# Designing a minibinder against a Sphingomonas immunity protein

The surface covered by the binder is a patch of helices and connecting loops, where aromatic rings lie among polar side chains. It belongs to the target, a contact-dependent growth inhibition system immunity protein from Sphingomonas.

Target sequence: MSRKRYQLRTEIEQRWPTLYQFLAAYCHQEWPCFHESIGAAIDTAISHYTTEARQRVLKEWRNCNETLMSVDDVRFALNDGFGVCMMFRKPIDGRNFWNTVYDKLIVSVRDEFGERWNP

Starting binder, 71 residues: MGPKAQGVIDLFRKAQRRLHREYPDSQAVRDLEDFIDEIERKYADDPNADPAEIHATLVKAYRAAKRIARQ

Predicted starting complex, target first:
């Protein structure tokens, strides 16, 4: 179990370092002490990241979405891989959170770069 | 430092004050206050201070202090 988590965390940190930092640093174990919701934690992360860094997160998200997250249940990767400290009751809740991250980020970049921008 | 970086510092000062109220006798929580002051001083005159980098540094320190305080 801990070996599987360690291997997953190591892969994520190597392949998607900017996305890892974005999620792990803001959705950490103590996020409820700082934010009213996990969505608010994501909004705060977005406000702290430069446009270039948000673009890198989006590109990494897309690559990860087509590889590691191309599965039915993303909850293990979110919790034990990316360090998102939220209880997801059903597989769909994990998927919805993962998609919400993309949706919030793409809107923030398009507000600055225009509707043509894609990762 | 810019307003986003100062906002991060302020966020963690608020969090540290709450932690101090919960654990008033914890040296780790007192040390966290000093560390937040140190980080603020380090970046005070840096207009390019990165809010995300400061946040990452401070969240690690906060979690460590809380873990110790709960022991």
């Amino acid at each position: 179990m801990s070996r599987k988590r360690y291997q997953l965390r190591t892969e994520i940190e190597q392949r998607w370092p900017t996305l890892y930092q974005f999620l792990a640093a803001y959705c950490h174990q103590e996020w409820p002490c700082f934010h009213e919701s996990i969505g608010a934690a994501i909004d705060t992360a977005i406000s702290h990241y430069t446009t270039e860094a948000r673009q890198r997160v989006l590109k990494e998200w897309r690559n990860c979405n087509e590889t590691l997250m191309s599965v039915d249940d993303v909850r293990f990767a979110l919790n034990d891989g990316f360090g998102v400290c939220m209880m997801f009751r059903k597989p769909i809740d994990g998927r919805n959170f993962w998609n919400t991250v993309y949706d919030k980020l793409i809107v923030s970049v398009r507000d600055e770069f225009g509707e043509r921008w894609n990762p | 430092m810019g307003p986003k970086a100062q906002g991060v510092i302020d966020l963690f000062r608020k969090a540290q004050r709450r932690l101090h109220r919960e654990y008033p006798d914890s040296q780790a929580v007192r040390d966290l206050e000093d560390f937040i002051d140190e980080i603020e001083r380090k970046y005070a005159d840096d207009p390019n201070a990165d809010p995300a980098e400061i946040h990452a540094t401070l969240v690690k320190a906060y979690r460590a202090a809380k873990r110790i305080a709960r022991q």

Every structure and outcome here is a computer prediction, with no laboratory measurement behind it. Each candidate carries mutations in the binder and is compared with the template, the best design up to that point.

## Helix 3 and the target's loops

Candidate 1. What do p.Ala15Ile in helix 1 and p.Arg63His and p.Lys66Ala in helix 3 do together?

Result: They are predicted to impair binding, and the template stays. Ile15 touches target Phe34 as alanine did, while His63 hydrogen-bonds to target His28 and reaches Gln29 and Glu30. Ala66 gives up the salt bridge to target Glu30, although binder Arg70 forms one instead. The loss cannot be assigned to any one mutation.

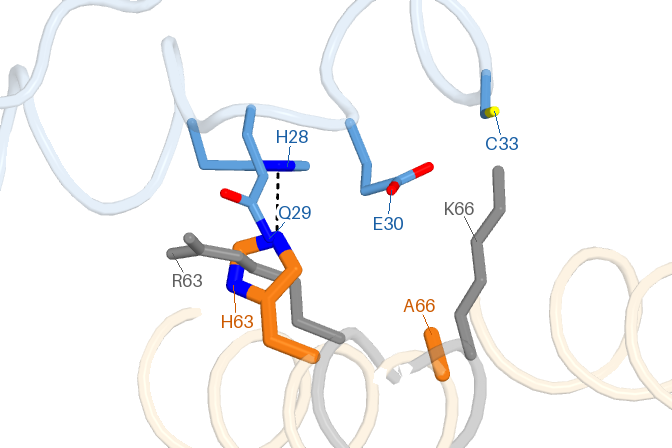
p.Arg63His and p.Lys66Ala near target His28, Gln29 and Glu30, with old side chains gray, new ones orange and target residues blue. Throughout, dashed lines are the polar contacts of just the one model drawn; the text goes by what most predictions agree on, which may be fewer bonds.

Candidate 2. How does helix 3 take to p.Val59Ser with p.Tyr62Phe?

Result: The pair is expected to hurt and is dropped. Ser59 replaces valine's nonpolar contact with target His28 by a hydrogen bond. Phe62 keeps tyrosine's contacts with target Glu30 and Phe34 and adds Cys33. A hydrogen bond to the exposed loop may be poor compensation for lost packing, though serine is not tested alone.

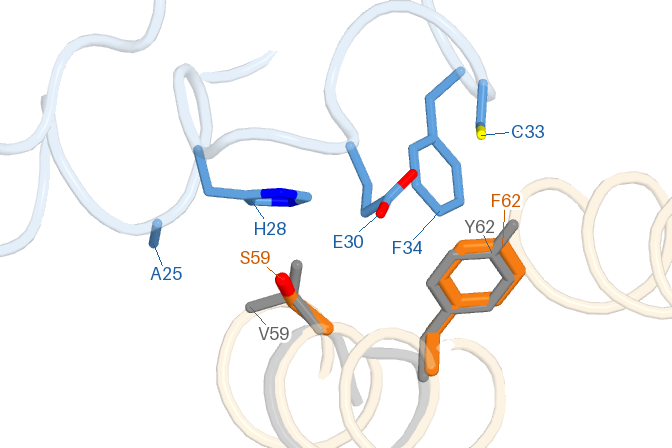
p.Val59Ser and p.Tyr62Phe beside target His28, Glu30, Cys33 and Phe34.

Candidate 3. What follows from p.Pro51Lys, near the start of helix 3?

Result: This candidate is predicted to bind more tightly and becomes the template. Like proline, Lys51 rests against target His48, and binder His55 now joins it. Binder Lys4 leaves target Ser47, and Arg63 moves from target His28 to a hydrogen bond with Gln29. The more flexible residue may let helix 3 settle differently against the target.

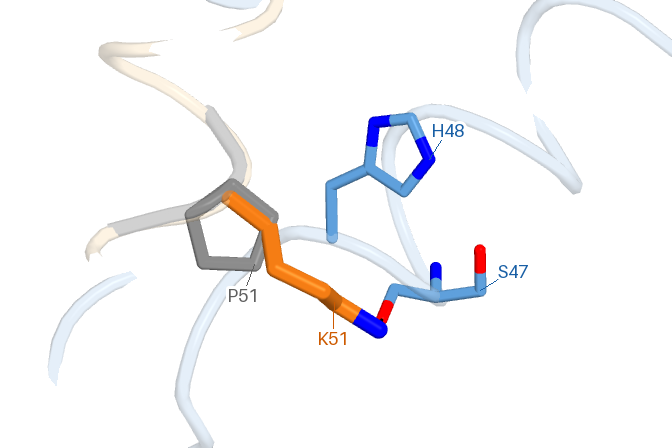
p.Pro51Lys next to target Ser47 and His48.

## Helix 1 and target Phe34

Candidate 4. What happens when helix 1 receives p.Phe12His and p.Arg18Lys?

Result: Binding is predicted to improve, so both are carried forward. His12 offers target Phe34 a smaller, more polar ring, and Lys18 preserves the hydrogen bond to the backbone of target Cys33. The new feature lies elsewhere: binder His55 bonds to the backbone of target Ala25. That may contribute, but neither mutation can be credited individually.

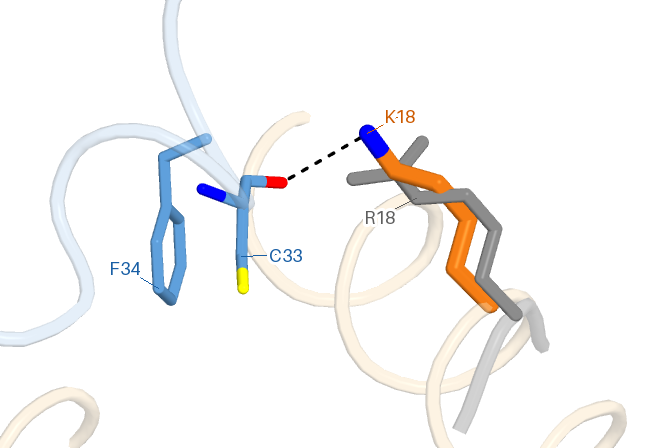
p.Arg18Lys by target Cys33 and Phe34.

Candidate 5. What is the effect of p.Ala15Val alone?

Result: Predicted binding is about the same, and alanine is retained. Valine still meets target Phe34, but binder Leu11 loses touch with target His35 and Lys18 loses its bond to Cys33. The extra bulk seems tolerated without being useful.

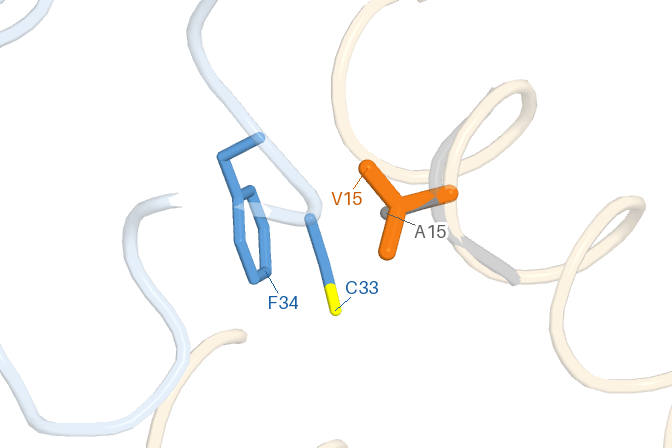
p.Ala15Val facing target Cys33 and Phe34.

## Across the contact face

Candidate 6. How do p.Val8Leu in helix 1 and p.Ala52Glu and p.Ala56Arg in helix 3 fare?

Result: By the model, the candidate is far less likely to bind, and it is discarded. It cannot be placed reliably on the target, so its contacts are unknown. In the template, Val8 touches target His48, Ala52 touches Tyr49 and Ala56 only grazes Ala25. Enlarging all three, and adding charges, could crowd this region.

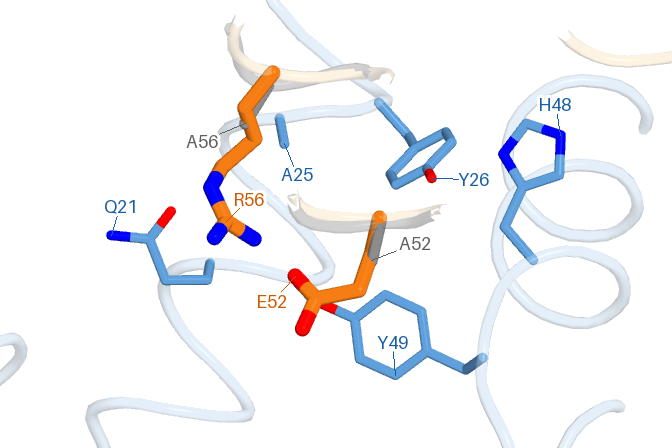
p.Ala52Glu and p.Ala56Arg near target Ala25, His48 and Tyr49.

Candidate 7. What comes of combining p.His12Leu, p.Lys51Tyr and p.Lys66Arg?

Result: They are predicted to diminish binding sharply, and none is kept. The original residues meet target Phe34, His48 and Glu30, respectively. With no trustworthy arrangement of the new complex, and with the changes so widely spread, the cause remains open.

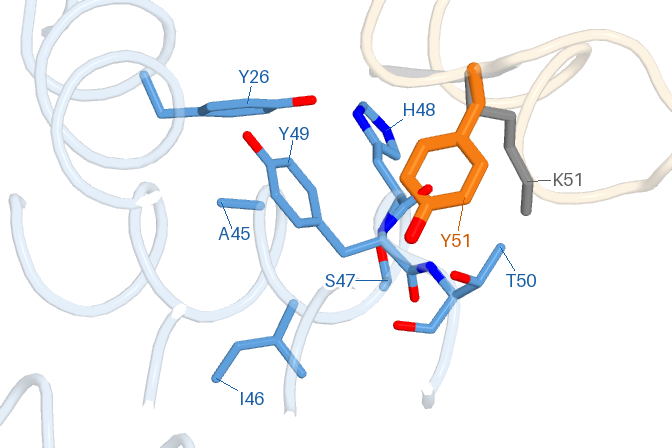
p.Lys51Tyr laid onto the template's pose, near target Ser47, His48 and Tyr49.

Candidate 8. Where does p.Tyr62Phe lead when paired with p.Lys66Tyr?

Result: Little change in binding is predicted, so the template stands. Phe62 preserves tyrosine's contacts with target Glu30, Cys33 and Phe34. Tyr66 lies against Glu30 without lysine's salt bridge, and binder Arg63 also reaches that glutamate. Neither the hydroxyl at 62 nor the charge at 66 appears essential.

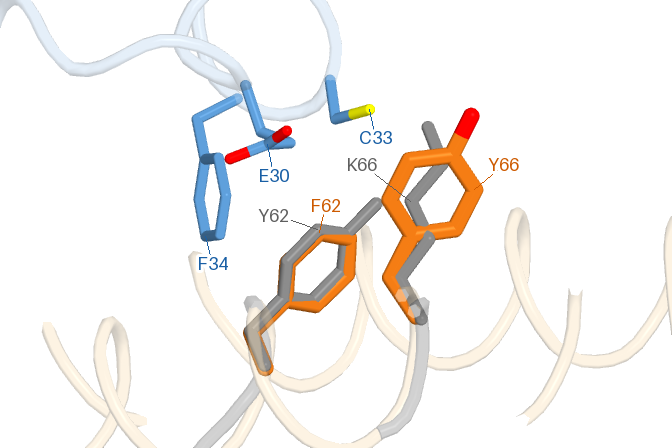
p.Tyr62Phe and p.Lys66Tyr with target Glu30, Cys33 and Phe34.

Candidate 9. What about p.Ala15Met with p.Arg63Lys?

Result: The candidate is predicted to bind much more weakly and is set aside. Met15 extends from target Phe34 to Cys33, while Lys63 touches target Gln29 without arginine's hydrogen bond. Binder His55 gains contact with target Phe34, and Leu11 loses His35. These modest shifts do not readily explain so large a drop.

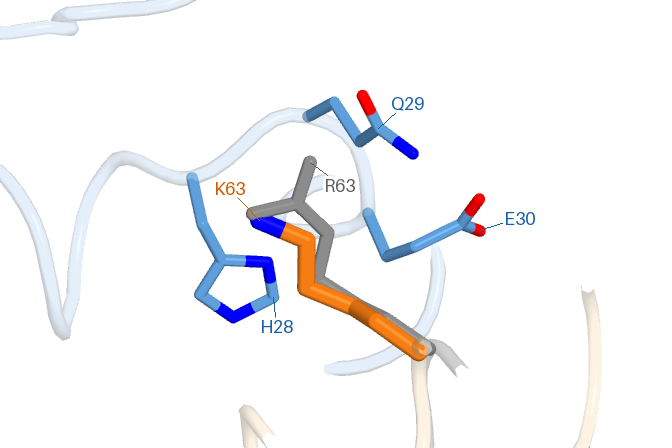
p.Arg63Lys along target His28, Gln29 and Glu30.

Candidate 10. How does the binder respond to p.His12Thr and p.His55Phe?

Result: These are expected to hurt considerably, and both histidines stay. Thr12 still touches target Phe34. Phe55 keeps target Tyr26 and His48 and gains Phe34, but its ring cannot hydrogen-bond to the Ala25 backbone. The bonds from binder Lys18 to target Cys33 and from Arg63 to Gln29 also disappear. A polar ring at 55 may matter, although threonine could share the blame.

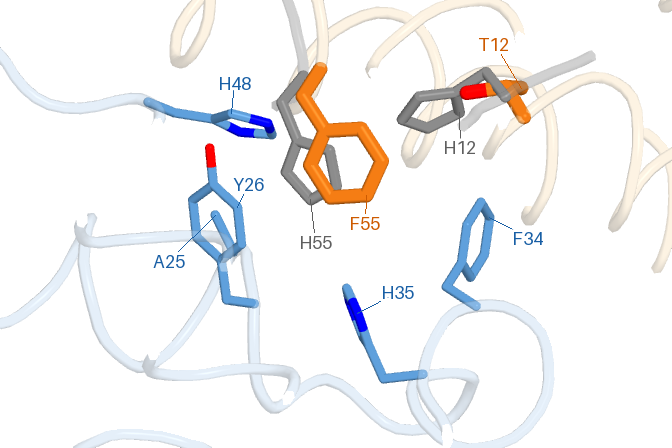
p.His12Thr and p.His55Phe among target Ala25, Tyr26, Phe34 and His48.

## Around target Glu30 and Cys33

Candidate 11. What does p.Tyr62Leu do by itself?

Result: It is predicted to impair binding and is not adopted. Leucine reaches target Glu30 and Phe34 but misses Cys33, and binder Arg63 loses its bond to target Gln29. This single change suggests that a broad, flat ring covers the patch better than a branched aliphatic chain.

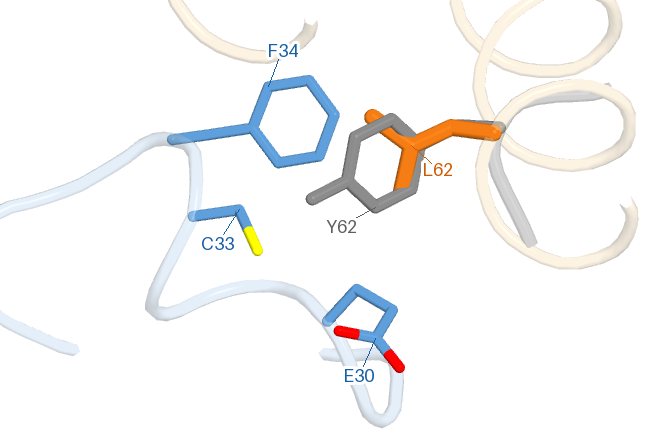
p.Tyr62Leu against target Glu30, Cys33 and Phe34.

Candidate 12. What is the combined effect of p.Lys18Ile, p.Ala56Met and p.Arg63Tyr?

Result: The model finds binding about as likely as before, and the template is unchanged. Ile18 swaps the hydrogen bond to target Cys33 for packing, and Met56 lies across target Gln21 and Ala25. Tyr63 hydrogen-bonds to target His28 and to the backbone of Gln29 and Glu30. Binder Lys14 forms a salt bridge with target Glu36, and Tyr62 bonds to Glu30. A busier interface need not be a better one.

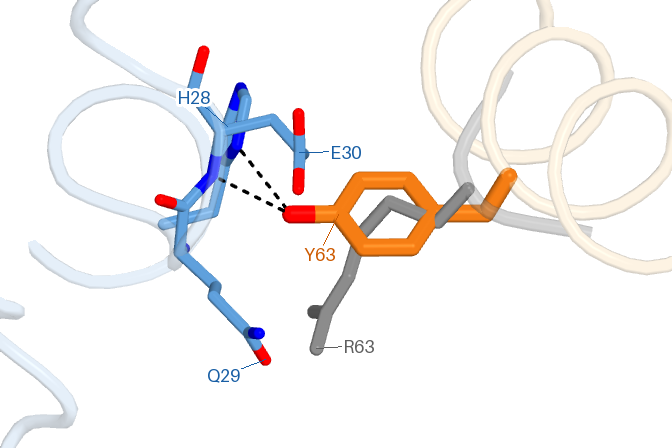
p.Arg63Tyr beside target His28, Gln29 and Glu30.

Candidate 13. How does p.Lys18Gln compare with the template?

Result: It is expected neither to help nor to hurt appreciably, and lysine remains. Glutamine loses the bond to the backbone of target Cys33 and finds no lasting partner. That bond therefore seems to contribute little.

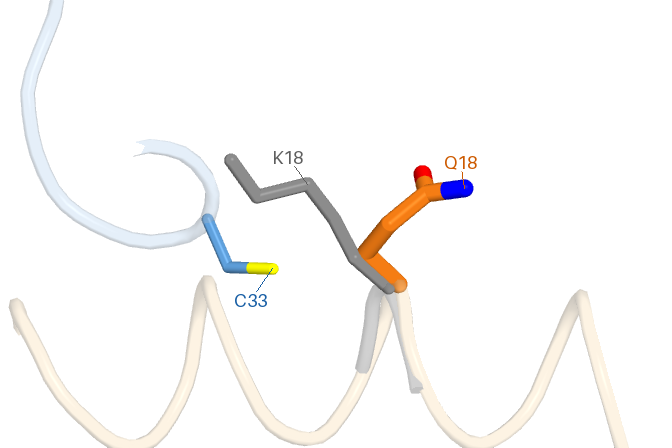
p.Lys18Gln near target Cys33.

## The rings of target His48 and Phe34

Candidate 14. What happens with p.Val8His and p.His55Leu?

Result: Binding is predicted to diminish greatly, and the pair is abandoned. The model offers no dependable placement for this binder. Both original residues touch target His48, and His55 also contacts Tyr26 and bonds to the Ala25 backbone. Leucine cannot make that bond, while histidine at 8 is bulkier and more polar than valine. Either change could be responsible.

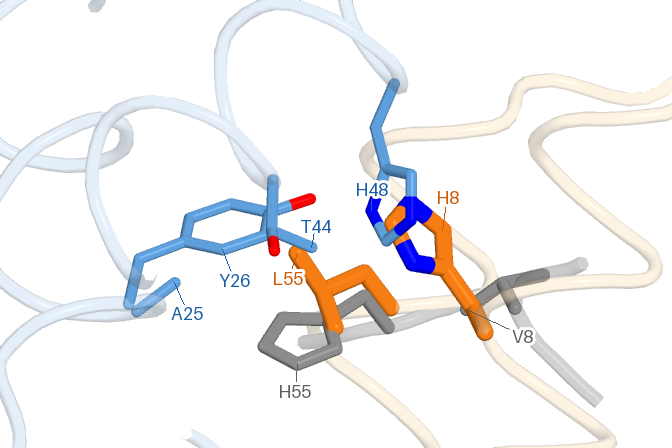
p.Val8His and p.His55Leu laid onto the template's pose, near target Ala25, Tyr26, Thr44 and His48.

Candidate 15. What do p.Asp31Asn in helix 2, p.Tyr62Phe and p.Lys66Ala produce?

Result: The set is predicted to boost binding, giving a new template. Position 31 has no persistent target contact before or after. Phe62 holds target Glu30, Cys33 and Phe34, and Ala66 touches Glu30 without a salt bridge. Binder Ala15 and Lys18 now nestle against target Cys33, while Arg63 trades its Gln29 bond for contact with His28. Closer packing may explain the gain, but Phe62 and Ala66 each appeared in an earlier losing candidate, so the credit belongs to the combination.

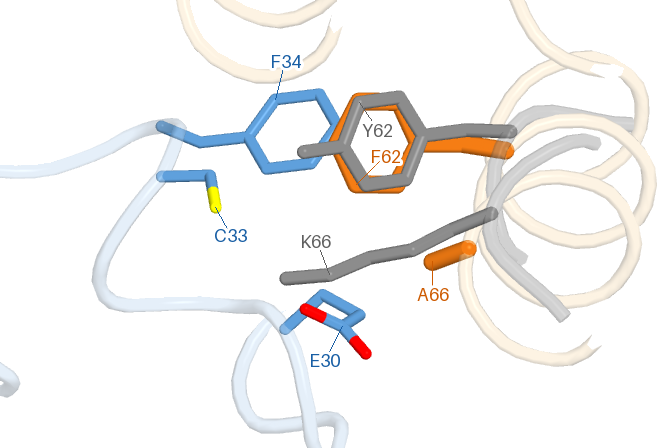
p.Tyr62Phe and p.Lys66Ala at target Glu30, Cys33 and Phe34.

Candidate 16. How do p.Phe62Met and p.Ala66His play out?

Result: Much weaker binding is predicted, and neither goes forward. Met62 retains only target Phe34, leaving Glu30 and Cys33. His66 hydrogen-bonds to target Glu30, and binder Arg63 takes over the salt bridge to it from Arg70. Binder Lys18 loses its bond to target Cys33. As with leucine, removing the ring at 62 is a plausible cause, though it is not isolated here.

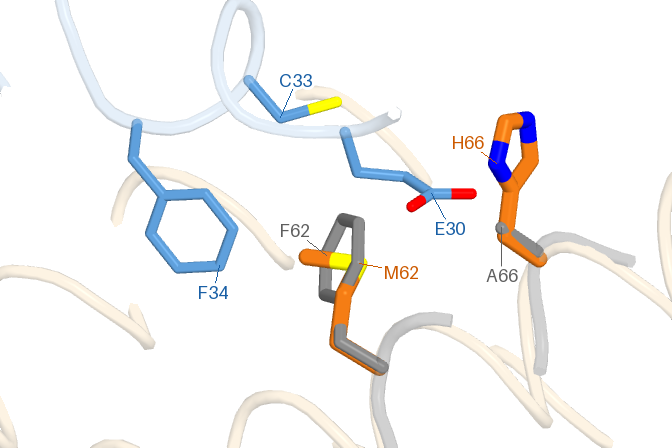
p.Phe62Met and p.Ala66His around target Glu30, Cys33 and Phe34.

Candidate 17. What is the outcome of p.Leu11Ile, p.Lys51Arg and p.Ala66Ile?

Result: The candidate is less likely to bind, by the model, so the template holds. Ile11 keeps target Phe34 but loses His35. Arg51 stays on target His48 and adds a bond to the Ser47 backbone, while Ile66 still touches Glu30. Binder Ala15 and Lys18 no longer rest against target Cys33, hinting that helix 1 fits less snugly.

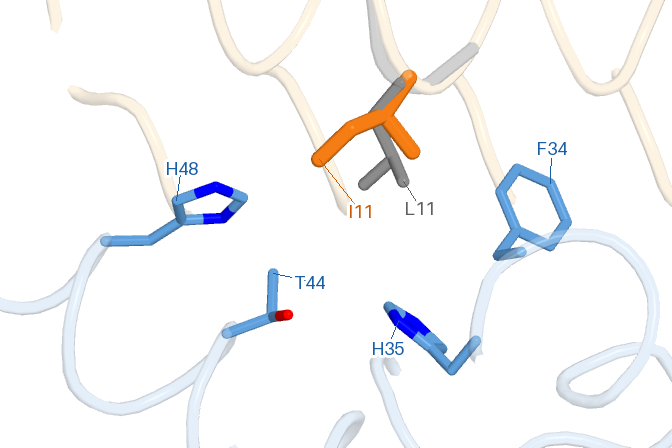
p.Leu11Ile near target Phe34 and His35.

## What this target wants

The best design overall is candidate 15, which carries p.Phe12His, p.Arg18Lys, p.Asp31Asn, p.Pro51Lys, p.Tyr62Phe and p.Lys66Ala. Its interface is modelled with confidence, and it is predicted to bind far more tightly than the starting binder.

Final sequence: MGPKAQGVIDLHRKAQRKLHREYPDSQAVRNLEDFIDEIERKYADDPNADKAEIHATLVKAFRAAARIARQ

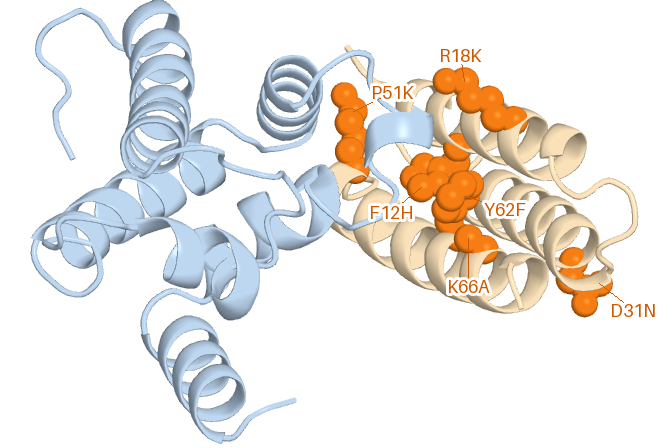
The whole final complex, target pale blue and binder pale orange, with side chains that differ from the start as orange spheres.

Around target Cys33 and Phe34, the predictions favor an aromatic ring at binder position 62, supported by Leu11, His12 and a small residue at 15. Around target Tyr26, His48 and Tyr49, they favor lysine over proline at 51, compact nonpolar residues at 8 and 52, and His55, whose ring can both pack and hydrogen-bond to the Ala25 backbone. Val59 supplies nonpolar contact with target His28. Of these preferences, only those at 51 and 62 are backed by a single mutation that shifts the outcome.

Binder positions 18 and 66 appear more forgiving, and position 66 needs no positive charge in the final design, where Arg70 pairs with target Glu30. The predictions argue against aliphatic side chains at 62 and, less directly, against nonpolar replacements for His55 or extra bulk at 8 and 52. They favor preserving close packing on the target's rings over adding hydrogen bonds at the edges.